# Nanobody design against a putative pterin-4-alpha-carbinolamine dehydratase

The target is a putative pterin-4-alpha-carbinolamine dehydratase from Actinomycetes.

Target sequence: MSRLLDDEEIARQLRDLPGWERVEGHLVATYESPSFLEAVRLVEWVADEAEQMDHHPFVDIRMARTRWELWTHWRDGITQLDVELAHRIRQRAEATGARVTTAGDADDDGRRRGTPAPGPSTGPR

Starting nanobody, numbered sequentially along its chain: QVQLQESGGGLVQTGGSLRLSCKASGRTSGLGTMAWSRQAPGKQREFVASISLDDGSTYYSGSVKGRFTVSRDNAKETVYLQMNDLKPEDSAVYYCAALLSSFLSDDNELYLYWGRGTQVTVSS

All structures and binding effects here are computer predictions, not measurements.

## Phe103→Tyr

Problem: What does adding a hydroxyl through Phe103→Tyr do in the nanobody's CDR3 loop?

Solution: Computed binding goes up, and this mutant becomes the current lead. Tyrosine lies against the same helical target residues as phenylalanine: Glu9, Arg12 and Gln13. A ring with a polar tip may suit that polar surface, although no new contact explains the gain.

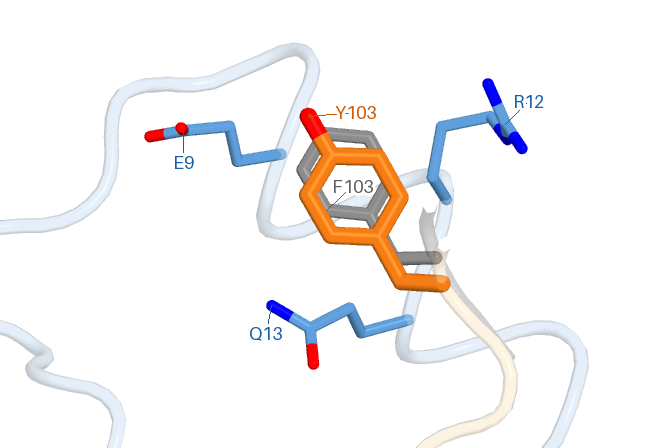
Phe103→Tyr beside target Glu9, Arg12 and Gln13, with the old side chain gray, the new one orange and target residues blue. The close-ups each come from a single predicted structure, whose polar contacts are dashed; the text goes by what most predictions agree on, which may be fewer bonds.

## Leu100→His

Problem: How does the current lead respond to Leu100→His in CDR3?

Solution: It is predicted to bind more weakly. Leucine rests against target Glu84 and His87. Histidine keeps touching His87 and hydrogen-bonds to Glu84 through both backbone and side chain, while binder Gly30 gains a backbone hydrogen bond to target Gln91. These bonds may not repay the cost of removing water from polar groups.

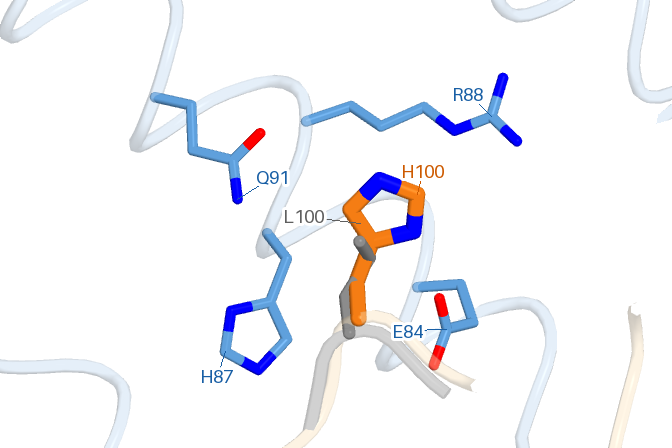
Leu100→His with target Glu84, His87, Arg88 and Gln91.

## Asp107→Trp

Problem: What follows when Asp107→Trp exchanges a CDR3 charge for a large ring?

Solution: Computed binding drops sharply. Aspartate forms a salt bridge with Arg3, in a loop at the target's N-terminus, whereas the mutant cannot be docked reliably. Lost charge pairing, added bulk or both could be responsible.

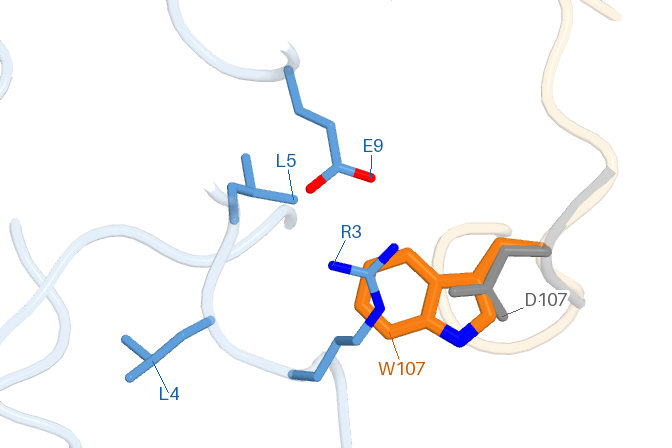
Asp107→Trp, overlaid on the earlier design's pose, near target Arg3, Leu4, Leu5 and Glu9.

## Ser101→Tyr

Problem: Both side chains carry a hydroxyl, so what is the effect of Ser101→Tyr in CDR3?

Solution: The mutant is predicted to bind far more weakly. Serine hydrogen-bonds to target Gln13, but with tyrosine the model finds no dependable binding arrangement. The ring probably needs more room than this site offers.

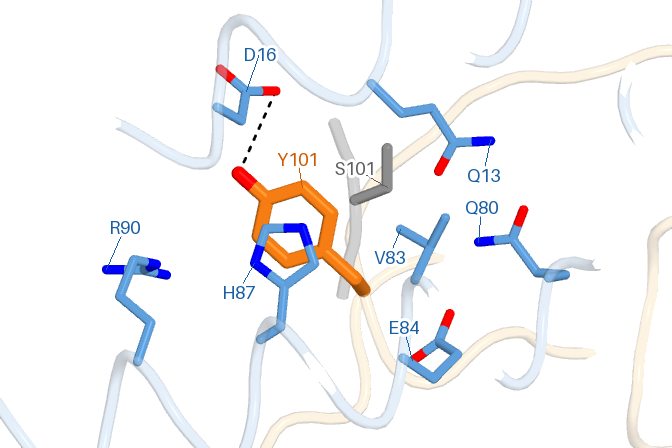
Ser101→Tyr among target Gln13, Asp16, Glu84 and His87.

## Leu100→Gln

Problem: How does a flexible amide, introduced by Leu100→Gln, compare with leucine?

Solution: Computed binding goes down. Glutamine stays against target Glu84 and makes a backbone hydrogen bond to it, but gives up leucine's contact with His87. Together with the histidine result, this suggests that nonpolar surface is useful here.

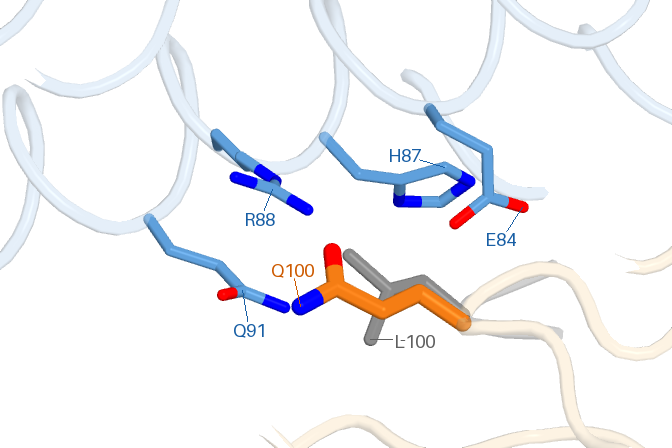
Leu100→Gln alongside target Glu84, His87 and Arg88.

## Leu112→Pro

Problem: What happens when Leu112→Pro stiffens the backbone late in CDR3?

Solution: Weaker binding is predicted. Leucine spans Gln80, Leu81 and Glu84 on a target helix, while proline reaches only Glu84. Losing the hydrophobic contact with Leu81 is a plausible cause, and proline may also distort the loop.

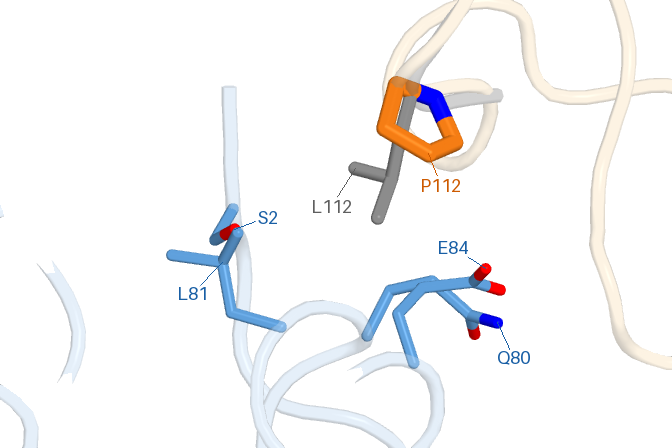
Leu112→Pro facing target Gln80, Leu81 and Glu84.

## Tyr103→Phe + Leu104→Ile + Leu110→Phe

Problem: What do the CDR3 replacements Tyr103→Phe + Leu104→Ile + Leu110→Phe do together?

Solution: Computed binding falls steeply, and the modelled complex becomes uncertain. In the current lead, Tyr103 covers target Glu9, Arg12 and Gln13, Leu110 touches target Arg3 and Leu5, and Leu104 has no consistent partner. The starting design accommodates Phe103, so the other replacements probably contribute, but their effects cannot be separated.

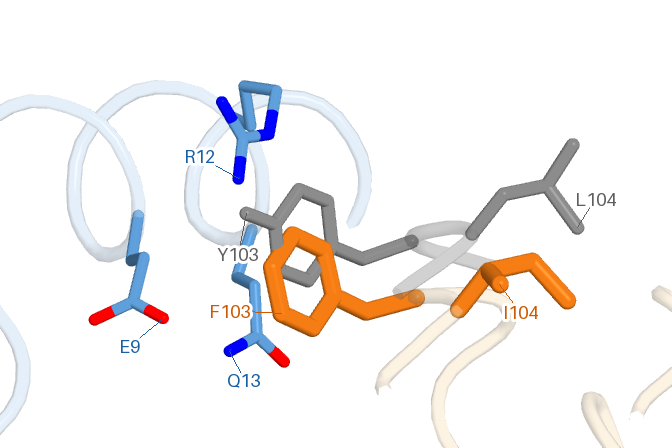
Tyr103→Phe and Leu104→Ile near target Glu9, Arg12 and Gln13.

## Ser29→Phe

Problem: How does an aromatic ring fare in CDR1, with Ser29→Phe?

Solution: This mutant is predicted to bind more tightly and takes over as the current lead, retaining Tyr103. Serine only grazes target Gln91, whereas phenylalanine settles against target Arg88, whose flat, charged end can pair well with a ring.

The wider interface shifts too, so that contact may be only part of the reason. Binder Gln1 and the Gly30 backbone gain hydrogen bonds to target Gln52 and Gln91 respectively, and binder Leu112 reaches target Met1. Binder Arg27 loses its salt bridge to target Glu49, and binder Leu100 stops packing against target Glu84.

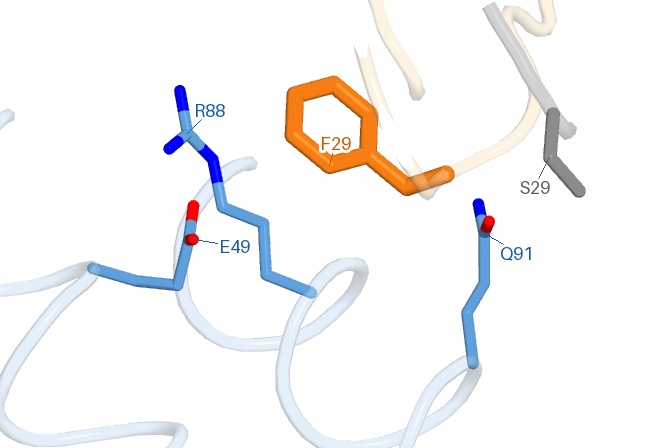
Ser29→Phe with target Glu49, Arg88 and Gln91.

## Glu109→Gln

Problem: What comes of neutralizing a CDR3 charge with Glu109→Gln?

Solution: Computed binding declines. Either side chain merely brushes target Met1 and Arg3, so direct contacts explain little, though glutamate may attract Arg3 from a distance. Binder Phe29 also leaves target Arg88, while binder Arg27 and Leu100 recover their contacts with target Glu49 and Glu84.

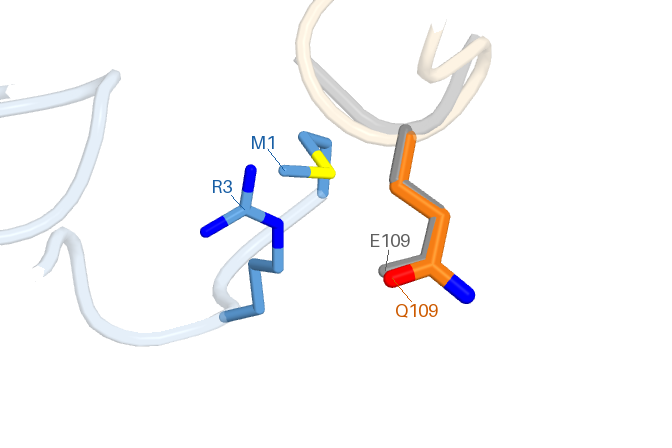
Glu109→Gln near target Met1 and Arg3.

## Tyr113→Gln

Problem: What changes if Tyr113→Gln swaps one hydrogen-bonding CDR3 residue for another?

Solution: Much weaker binding is predicted. Tyrosine hydrogen-bonds to target Arg88, but the shorter glutamine finds no lasting partner. Binder Leu112 picks up target Gln80, yet the contacts that Gln1, Phe29 and Gly30 had gained disappear. The ring may help position this whole side of the nanobody.

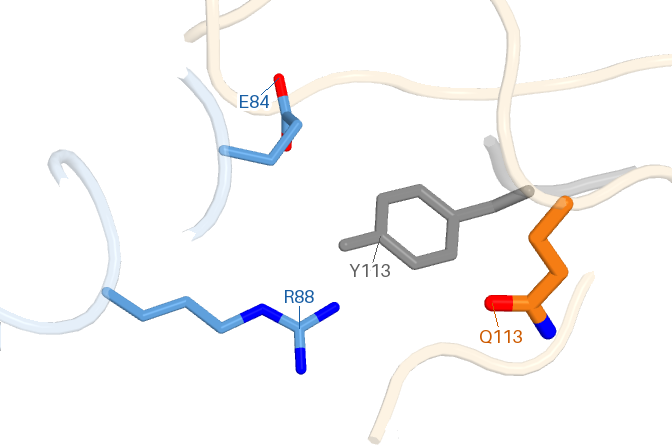
Tyr113→Gln beside target Glu84 and Arg88.

## Ser101→Asn

Problem: What does the modest enlargement Ser101→Asn do?

Solution: Computed binding goes down by a wide margin. Asparagine keeps the hydrogen bond to target Gln13 and touches His87, but serine's backbone bond to target Glu84 is lost. Binder Phe29 moves from target Arg88 to Gln91, and binder Leu110 and Leu112 release target Leu5 and Met1. Binder Arg27 regains target Glu49 but nears the like-charged Arg88. As with tyrosine, a larger residue seems to fit poorly here.

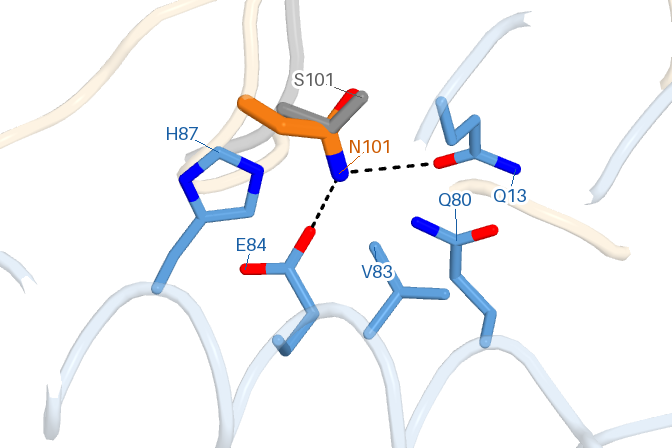
Ser101→Asn among target Gln13, Glu84 and His87.

## Leu100→His with Phe29 present

Problem: How does Leu100→His behave now that the current lead carries Phe29?

Solution: The mutant is predicted to bind much more weakly. Here leucine already makes a backbone hydrogen bond to target Glu84 and lies against His87 and Arg88. Histidine adds a side-chain bond to Glu84 but abandons Arg88, as does binder Phe29. Binder Leu112 also loses target Met1, while the Arg27 salt bridge returns. Uncovering Arg88 may explain the larger penalty this time.

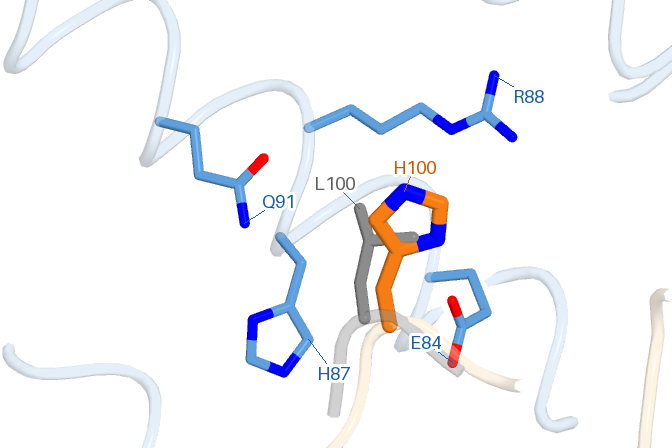
Leu100→His next to target Glu84, His87 and Arg88.

## Tyr103→Gln

Problem: What is the effect of trading a polar ring for a polar chain in Tyr103→Gln?

Solution: Computed binding plunges. Of tyrosine's target partners, glutamine keeps Gln13 and loses Glu9 and Arg12. Binder Phe29, Leu110 and Leu112 also shed contacts, although Leu100 packs against target Glu84 again. The ring's broad face appears to matter more than polarity alone.

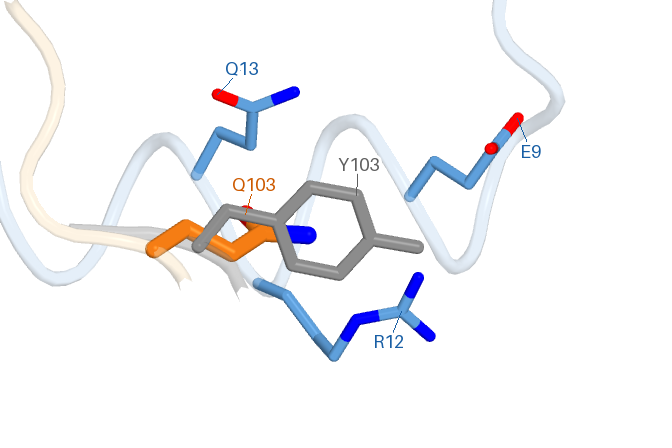
Tyr103→Gln against target Glu9, Arg12 and Gln13.

## Tyr103→Lys

Problem: With both target Glu9 and Arg12 nearby, how does Tyr103→Lys perform?

Solution: The prediction is far weaker binding, with no trustworthy placement on the target. Lysine could in principle pair with Glu9, but it may be repelled by Arg12 and, like glutamine, lacks tyrosine's flat packing surface.

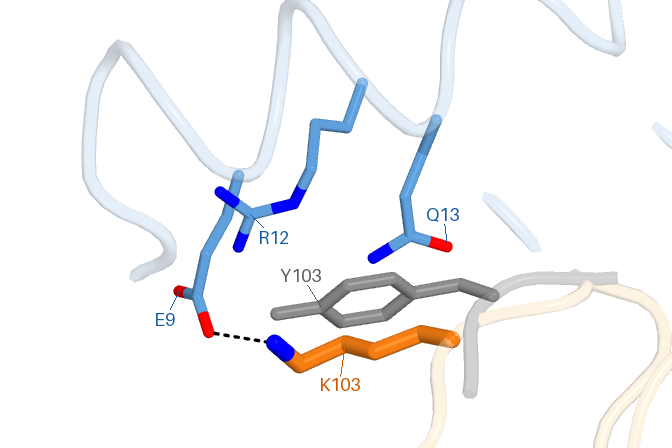
Tyr103→Lys near target Glu9, Arg12 and Gln13.

## Phe29→Met + Leu99→Asn + Leu100→Tyr

Problem: What results from changing CDR1 and CDR3 together with Phe29→Met + Leu99→Asn + Leu100→Tyr?

Solution: Computed binding rises, making this mutant the current lead. Met29 makes a backbone hydrogen bond to target Arg88 in place of phenylalanine's packing. Asn99 keeps leucine's contact with target Glu84 but not Gln80. Tyr100 preserves the backbone bond to Glu84 and the packing on Arg88, while leaving His87.

Elsewhere, binder Arg27 forms salt bridges with target Asp48 and Glu49, and binder Gln1 shifts its bond to the backbone of target Gln52. Binder Tyr103 loses target Glu9, and binder Tyr113 loses its bond to Arg88. No single replacement can be credited with the gain.

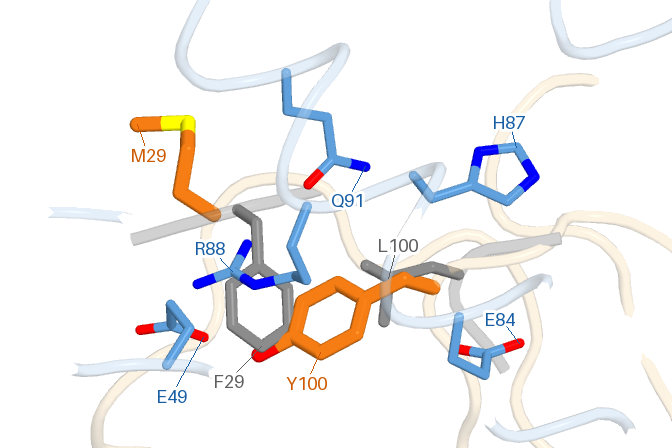
Leu100→Tyr and Phe29→Met with target Glu49, Glu84, His87 and Arg88.

## What this target wants from a binder

The best design carries Ser29→Met + Leu99→Asn + Leu100→Tyr + Phe103→Tyr. It has a confidently modelled interface and is predicted to bind far more tightly than the starting nanobody.

Final sequence: QVQLQESGGGLVQTGGSLRLSCKASGRTMGLGTMAWSRQAPGKQREFVASISLDDGSTYYSGSVKGRFTVSRDNAKETVYLQMNDLKPEDSAVYYCAANYSSYLSDDNELYLYWGRGTQVTVSS

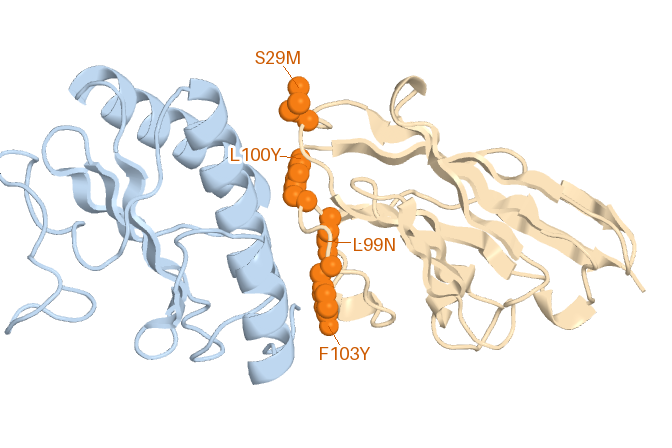
The final complex, with the target pale blue, the binder pale orange and side chains that differ from the start as orange spheres.

The predictions favor a CDR3 that lies across the target's helices. Binder position 103 needs a ring, preferably tyrosine, against target Arg12 and Gln13. Position 101 does best as a small serine linking target Gln13 and Glu84, while neighboring Ser102 bonds to target Asp16. Leu112 supplies hydrophobic reach toward target Leu81, and the acidic Asp107 and Glu109 suit target Arg3.

Around target Arg88, the predictions favor sizeable, largely nonpolar side chains: phenylalanine at binder position 29 and leucine at 100, or methionine and tyrosine there in combination with Asn99. Tyr113 is worth keeping, though its bond to Arg88 is absent from the final model. Binder Arg27 complements target Asp48 and Glu49, but its bridge to Glu49 also appears in mutants with weaker computed binding.

The predictions argue against enlarging binder position 101, removing the rings at 103 or 113, neutralizing 109, or placing tryptophan at 107, proline at 112, or histidine or glutamine at 100. On this polar target, an added hydrogen bond does not by itself improve computed binding.